# Side-chain changes in a minibinder against a DUF2383 domain

The target is a DUF2383 domain-containing protein, or possibly just one domain of it. The site is mostly helical, bordered by loops, and offers both nonpolar and charged side chains.

Target sequence: MTMVTLVGTQARFTDALKDLLELEYDATETYTAAVDRLNDENYKAKLNEFKADHERHIEGIRKLLKASGEEFTDGPSGKQVLMIGRVAIAKLIGDASILKAMLAAEEDTNTAYERMLNHEDRPSSADDFIKNAREDERRHKKWLEETTA

The starting minibinder, 72 residues long: MIDFTKLSEKELYKVLKEVLGSKPASEAFDDLVEARKQVLSGNATRHQKAIYRALKLVYTIYENDEDDEANQ

Predicted structure:
Amino acid sequence: MTMVTLVGTQARFTDALKDLLELEYDATETYTAAVDRLNDENYKAKLNEFKADHERHIEGIRKLLKASGEEFTDGPSGKQVLMIGRVAIAKLIGDASILKAMLAAEEDTNTAYERMLNHEDRPSSADDFIKNAREDERRHKKWLEETTA
Amino acid sequence: MIDFTKLSEKELYKVLKEVLGSKPASEAFDDLVEARKQVLSGNATRHQKAIYRALKLVYTIYENDEDDEANQ
Repeated sequence: MTMVTLVGTQARFTDALKDLLELEYDATETYTAAVDRLNDENYKAKLNEFKADHERHIEGIRKLLKASGEEFTDGPSGKQVLMIGRVAIAKLIGDASILKAMLAAEEDTNTAYERMLNHEDRPSSADDFIKNAREDERRHKKWLEETTA
Repeated sequence: MIDFTKLSEKELYKVLKEVLGSKPASEAFDDLVEARKQVLSGNATRHQKAIYRALKLVYTIYENDEDDEANQ
């Protein structure tokens, strides 16, 4: 995929964390819109499981940012962004199309966490969180790839 | 493979209009152009970064549009 997120490219690890936090908040909103549109109850349950993982990641990122002592904006994107995302999801027809859109969103989070893992300024205190969250993202992407194949 | 970051403004509007409809596209277009510019230059506000991500999803839907079924 040639169109990937820029999250994780920031020179300072804490700046990358701030952008990652925003990406995770946007991911949870995208999951909410997708769950609302899906027909298959098993897919709804699975995507809710993935959404909960993203919520747990948000808490982990918040903890790291608070420990850094740096100010950061903590919250979801504004109303205009939510409207755009909801309209785009609402245009999709059928569960397969919705899951493919979620796969595209998970490629961004997978790319971001790969960069966080390899970030030159990553402190050792972030190691376990980043490694575990990256594995969650790999699991999400793999399920979506297999389910939409 | 089409690179979203290199699409002309005309191409961006066309994609936005096809996915969102004419009125939402016209309301969002200037914000898209500015958000993309600021994200790529490293100067984006939090809001602009969020706009960029949302509209990138719109483009992904269009890129995956094998036959316009996703937009119906």

All structures and binding effects here are computed, and none has been measured at the bench. Each step changes the current lead, the best design so far, and is judged against it.

## Step 1: R46P

Binder R46, in helix 3, becomes proline. The starting design has no reliable placement on the target, so we cannot assign partners to the arginine. Predicted target engagement is reduced, and the start remains the lead. The variant cannot be placed either. Proline removes a positive charge and constrains the backbone, and either could matter.

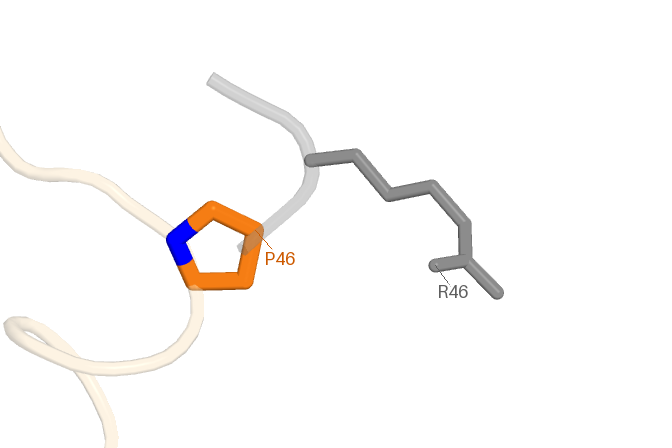
R46P, with the old binder laid onto the new pose, the old side chain gray and the new one orange; target residues, blue in close-ups, are too distant to draw here. In every panel, a dashed line is a polar contact in that particular model; the discussion ignores those that don't recur across predictions.

## Step 2: R46K

The same arginine now becomes lysine, which keeps the charge. With R46K applied, modelled binding is reduced. The pose is still uncertain, but the result suggests that positive charge alone does not replace arginine here.

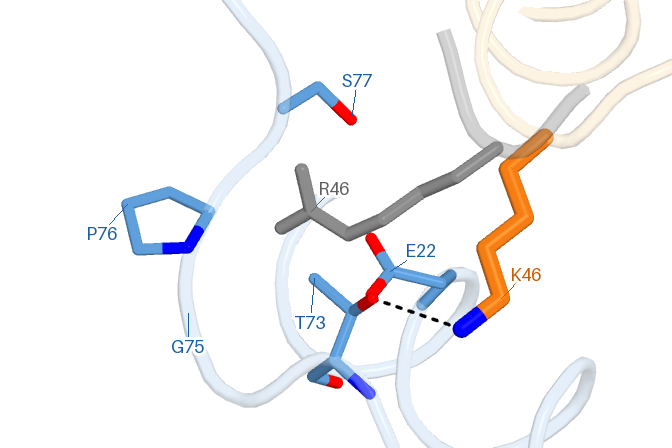
R46K beside target E22, T73, G75, P76 and S77.

## Step 3: H47K

Next along binder helix 3, H47, whose partners are also unknown, becomes lysine. Per the model, binding moves downward. A compact hydrogen-bonding ring has given way to a flexible, charged chain, but without a trustworthy pose we cannot tie the loss to a contact.

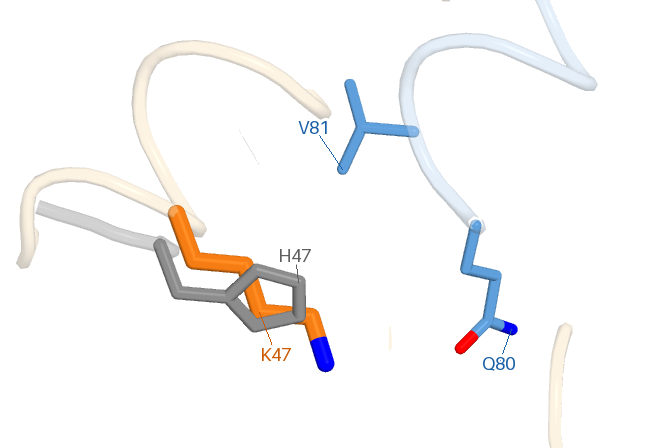
H47K with target Q80 and V81.

## Step 4: L20Q

In binder helix 1, L20 has no assignable contacts and is exchanged for glutamine. Predicted binding strength is lower than for the current lead. The two side chains are similar in size, so the loss of nonpolar character is a plausible cause, though the placement is too uncertain to confirm it.

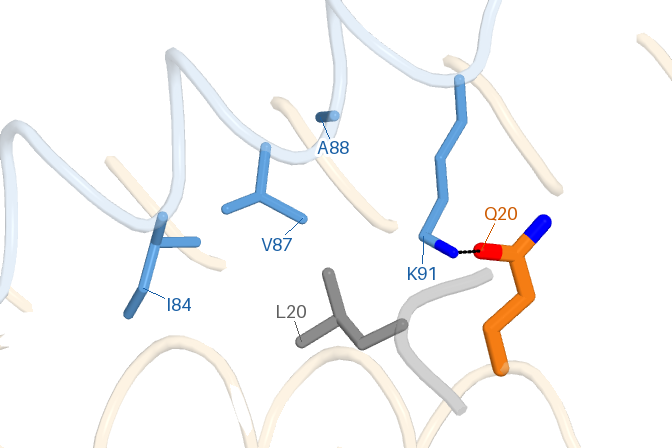
L20Q near target I84, V87, A88 and K91.

## Step 5: M1A

Binder M1, in the N-terminal loop and without known partners, is shortened to alanine. This sequence is predicted to bind about as tightly as the lead, and the change is not kept. The methionine side chain probably contributes little in this background.

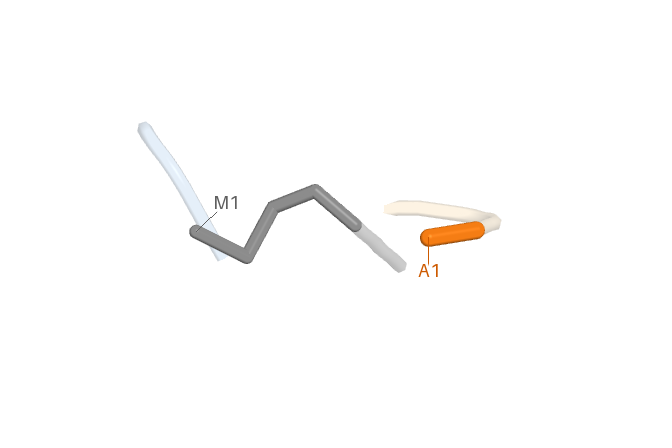
M1A, with the old binder laid onto the new pose and no target residue near enough to draw.

## Step 6: L57M

Methionine replaces L57 in binder helix 3, where contacts are still undefined. The variant is expected to associate less readily than the current lead. Its pose stays unresolved. Both residues are hydrophobic, so leucine's branched shape or lower flexibility may be what counts.

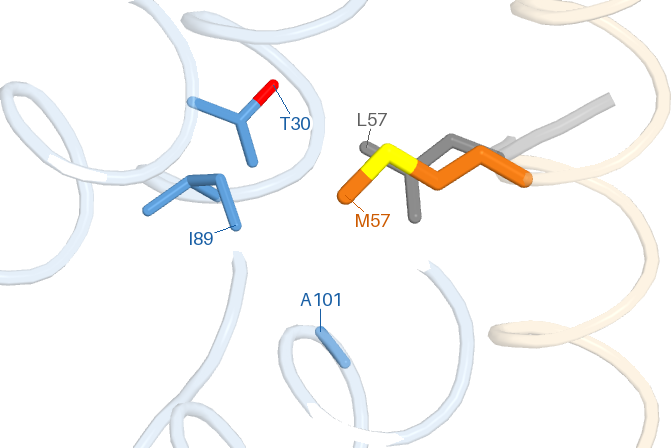
L57M with target T30, I89 and A101.

## Step 7: L55F/K56G

Two neighbours in binder helix 3, neither with established partners, change together: L55 to phenylalanine and K56 to glycine. Computed engagement falls relative to the lead. No dependable pose emerges. Glycine may loosen the helix, or the aromatic ring may fit poorly, and the pair does not let us separate them.

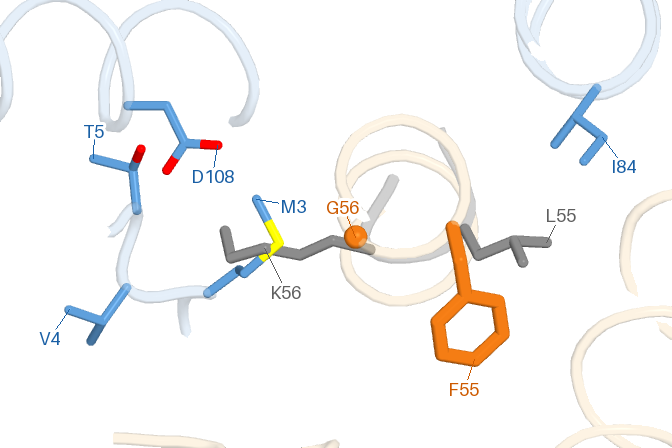
L55F/K56G with target M3, V4, T5, I84 and D108.

## Step 8: A50L

Binder A50, also in helix 3 and without defined contacts, grows to leucine. With this change, binding is predicted to weaken, so the starting design still leads. The position may have room only for a small residue, but there is no reliable geometry to check that against.

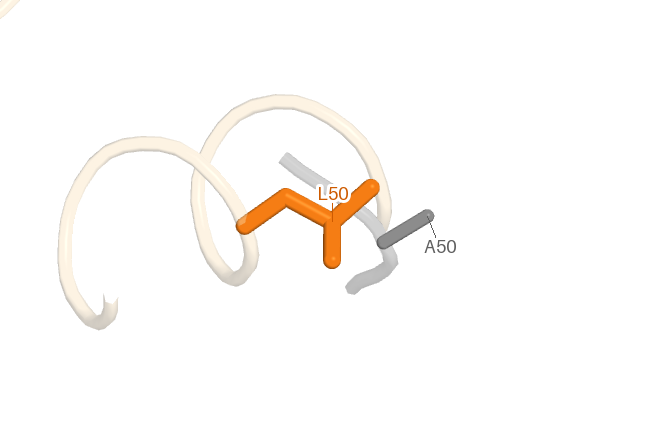
A50L, with the old binder laid onto the new pose and no target residue within drawing range.

## Step 9: E18K/I51L

E18K reverses a charge in binder helix 1, while I51L moves a side-chain branch in helix 3. Neither old residue has known partners. Modelled binding moves upward, and this variant becomes the current lead.

The binder now has a credible pose. Its L51 rests against target Q80 and V81, while its K18 makes no consistent contact. Leucine may suit that surface better, and it favors helices more than isoleucine does, but the charge reversal could also contribute.

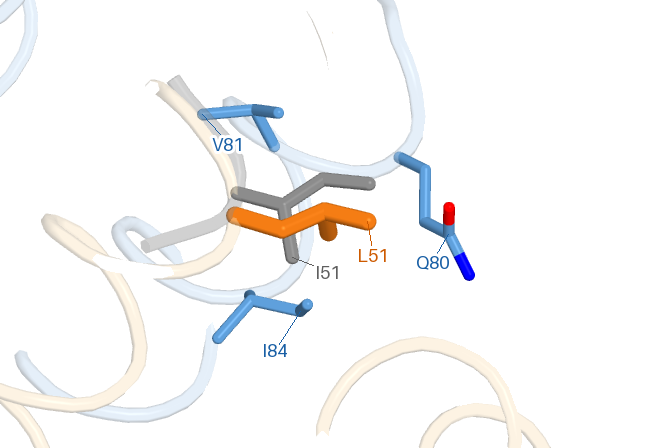
I51L against target Q80, V81 and I84.

## Step 10: D65I

Binder D65, late in helix 3, only grazes target L92 and is replaced by isoleucine. Predicted binding strength is far higher than for the lead, and D65I is carried forward.

The new I65 packs against target K91. Elsewhere, binder I61 gains packing with target I89, and binder D68 forms a hydrogen bond to target S97. Lysine has a long hydrocarbon stem, so together with the adjacent leucine it offers a fairly greasy surface. Isoleucine probably covers this without the cost of desolvating a carboxylate, helping this end of the helix settle.

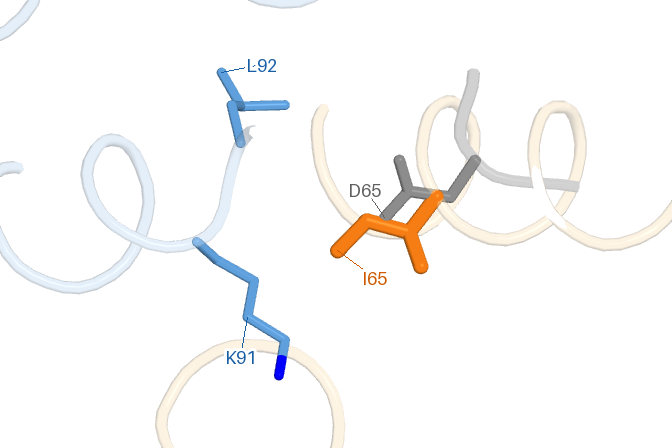
D65I beside target K91 and L92.

## Step 11: N64I

The adjacent binder residue, N64, lightly brushes target S97, K100 and A101. It too becomes isoleucine. The resulting sequence is predicted to bind far more tightly and takes over as the lead.

I64 now packs against all three of those target residues and L92 as well. A nonpolar side chain seems to fill a patch that the polar amide only skimmed.

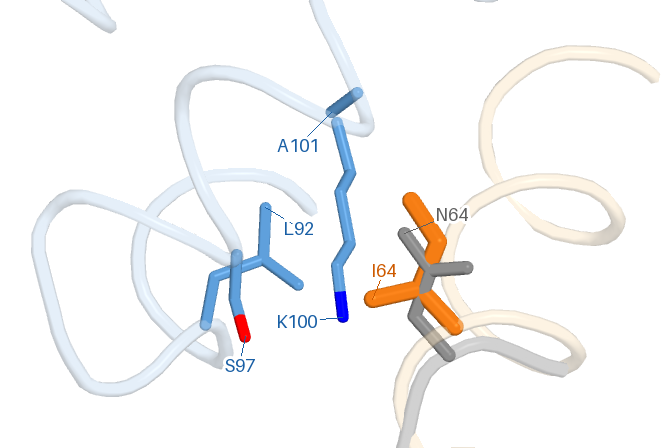
N64I among target L92, S97, K100 and A101.

## Step 12: D3L/L57T/I64E

Three binder residues change. D3, in the N-terminal loop, has marginal contact with target M1 and M3. In helix 3, L57 lies against target G85, and I64 covers target L92, S97, K100 and A101. The variant is expected to associate far less readily and is dropped.

Neither L3 nor T57 holds a steady contact, and E64 keeps only target L92 and K100. Salt bridges from binder K49 to target D19 and from binder D68 to target K100 also disappear. A carboxylate on the patch at 64 and a shorter, more polar residue at 57 are both plausible causes, but neither is tested alone.

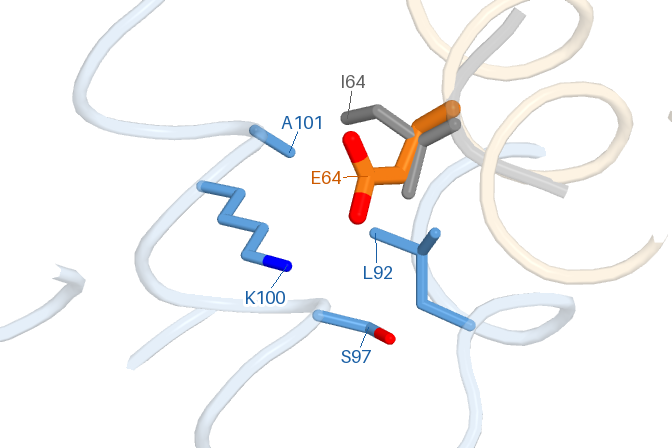
I64E with target L92, S97, K100 and A101.

## Step 13: I61V

Binder I61, in helix 3, sits against target A88, I89 and L92, and valine trims it by one carbon. Predicted engagement is comparable to the lead, which stays as it is.

V61 keeps target A88 and L92, while binder L57 picks up target I89. That redistribution may explain why the smaller residue is tolerated.

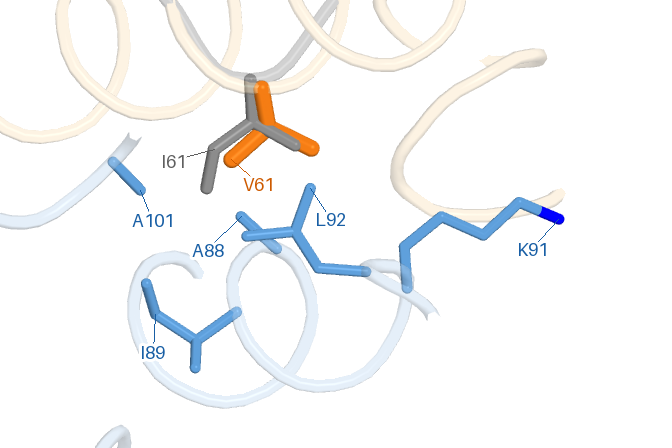
I61V with target A88, I89, K91, L92 and A101.

## Step 14: L20F/L40F/R46K

This step alters each binder helix. L20 packs against target I84, V87 and A88, and L40 has no stable target contact. R46 forms a salt bridge with target E22, lies against T73 and hydrogen-bonds to the G75 backbone. With all three changes applied, computed binding is greatly reduced.

F20 keeps the same partners and F40 gains none, while K46 retains only target T73. Binder I65 also loses target K91, and binder D68 loses its bridge to target K100. Lysine may cost something, as in step 2, but the bulky rings could also shift the helices.

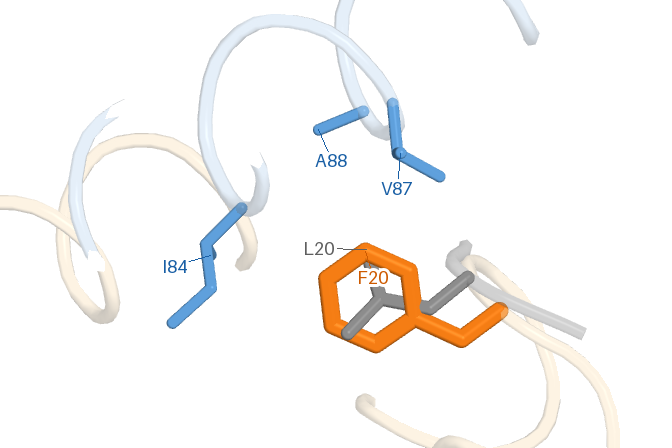
L20F against target I84, V87 and A88.

## Step 15: K56M

Binder K56, in helix 3, hydrogen-bonds to the backbone of target M3, packs against target V4 and pairs with target D108. Methionine removes its charge. Per the model, binding moves neither up nor down to any real degree, and lysine stays.

M56 has only a glancing contact with target D108. Lysine's polar interactions may return little more than they cost in desolvation.

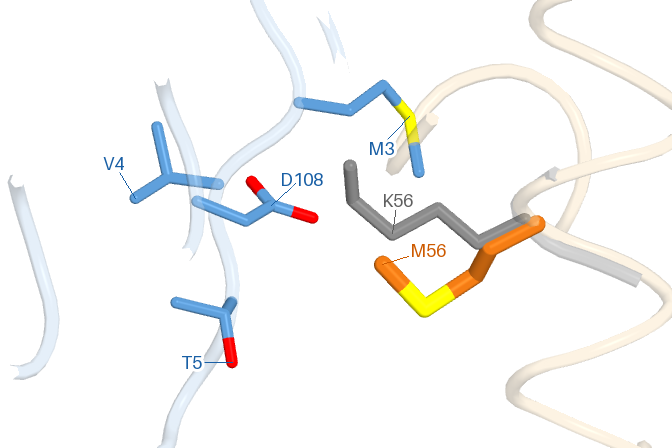
K56M near target M3, V4, T5 and D108.

## Step 16: P24L/Y59V/I61V

Binder P24 in helix 2 and Y59 in helix 3 make no lasting target contact, while I61 touches target A88, I89 and L92. Predicted binding strength for the triple variant is higher, and all three changes enter the lead.

L24 reaches target M83, I84 and V87. V59 stays off the interface, and V61 keeps target A88 and L92. Binder R46 adds packing with target E22, as does binder L57 with target I89. Since I61V alone is about neutral, the new hydrophobic contact at 24 is an attractive explanation, although an indirect effect of Y59V remains possible.

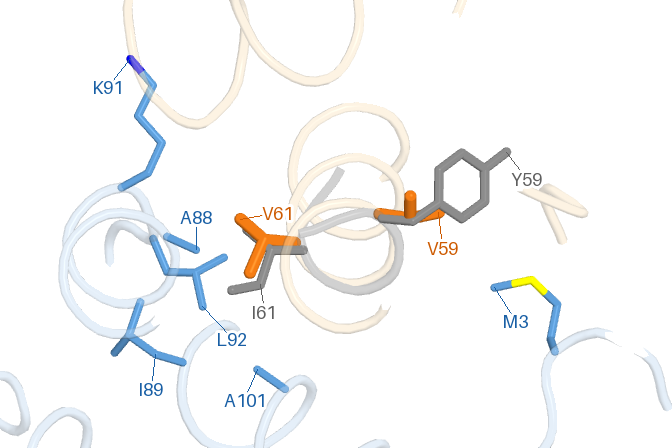
Y59V and I61V with target M3, A88, I89, K91, L92 and A101.

## Step 17: K18E/R46P

Binder K18, which just reaches target K91, returns to glutamate. Binder R46, engaged with target E22, T73 and G75, becomes proline. This sequence is predicted to bind with roughly unchanged tightness, and the lead is retained.

E18 makes a backbone hydrogen bond with target K91, which binder V61 now also touches. P46 merely grazes target T73. Proline alone is unfavorable in step 1, so the new contacts may offset a loss, or this more developed interface may depend less on arginine.

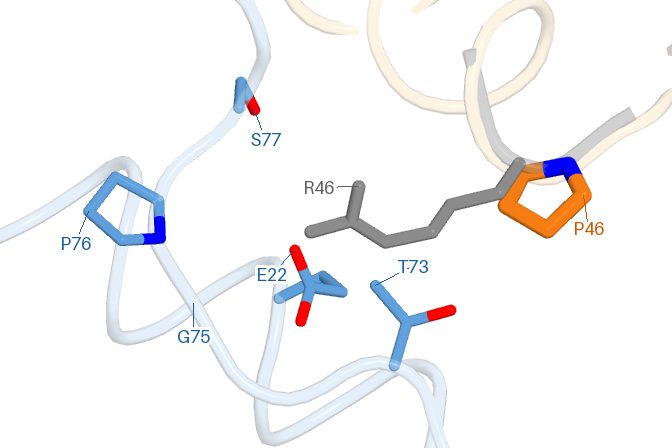
R46P beside target E22, T73, G75, P76 and S77.

## Step 18: I2M/K56I

Binder I2, in the N-terminal loop, skims target M3 and becomes methionine. Binder K56, in contact with target M3, V4 and D108, becomes isoleucine. The variant is expected to associate about as readily as the lead, and neither change is kept.

M2 has no steady partner, I56 retains only target V4, and binder R46 loses its packing with target E22. As in step 15, the charge at 56 appears dispensable.

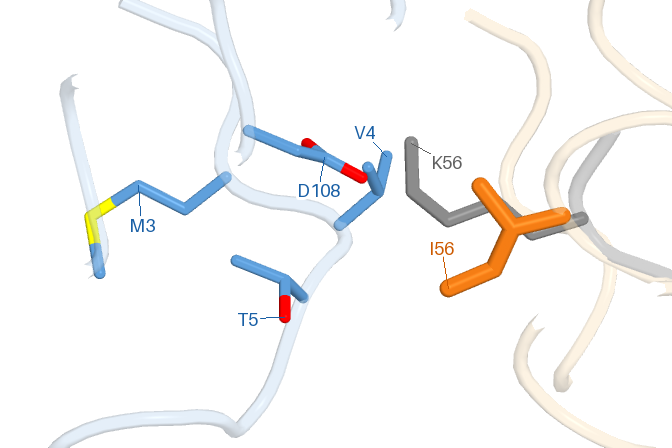
K56I near target M3, V4, T5 and D108.

## The best design and what the target favors

The best design comes from step 16 and carries E18K/P24L/I51L/Y59V/I61V/N64I/D65I. Its predicted binding is far better than the start's, and its interface is modelled with confidence.

Final sequence: MIDFTKLSEKELYKVLKKVLGSKLASEAFDDLVEARKQVLSGNATRHQKALYRALKLVVTVYEIIEDDEANQ

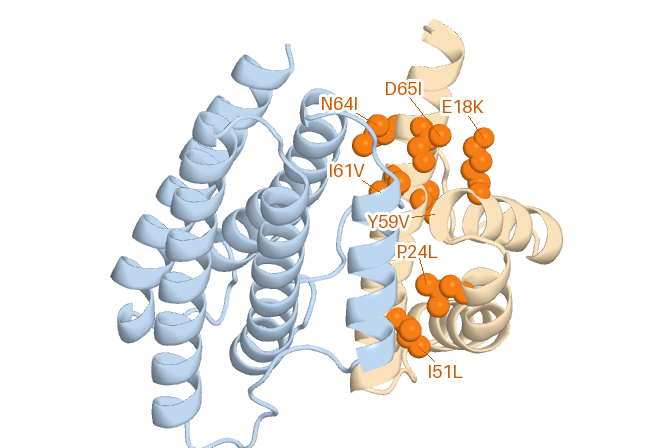
The whole final complex, with the target pale blue, the binder pale orange and side chains that differ from the start as orange spheres.

The predictions chiefly favor aliphatic side chains along binder helix 3. The clearest evidence is for isoleucine at 64 and 65, covering target K91, L92, S97, K100 and A101. Binder L51, L57 and either isoleucine or valine at 61 extend that strip over target Q80, V81, G85, A88 and I89. Binder L20 and L24 add cover around target I84 and V87, though L24 and L51 are tested only alongside other changes.

Polar contacts border this surface: binder R46, K49, R53 and D68 pair with target E22, D19, D26 and K100 respectively, and binder D31 and H47 hydrogen-bond to target Q80. Arginine is the safer choice at 46 and histidine at 47, whereas 56 tolerates methionine or isoleucine.

The predictions argue against the polar or acidic residues tried at binder positions 20, 64 and 65, and, in the starting background, against leucine at 50 and methionine at 57. Threonine at 57, glycine at 56 and phenylalanine at 20, 40 or 55 also deserve caution, although they appear only in combinations.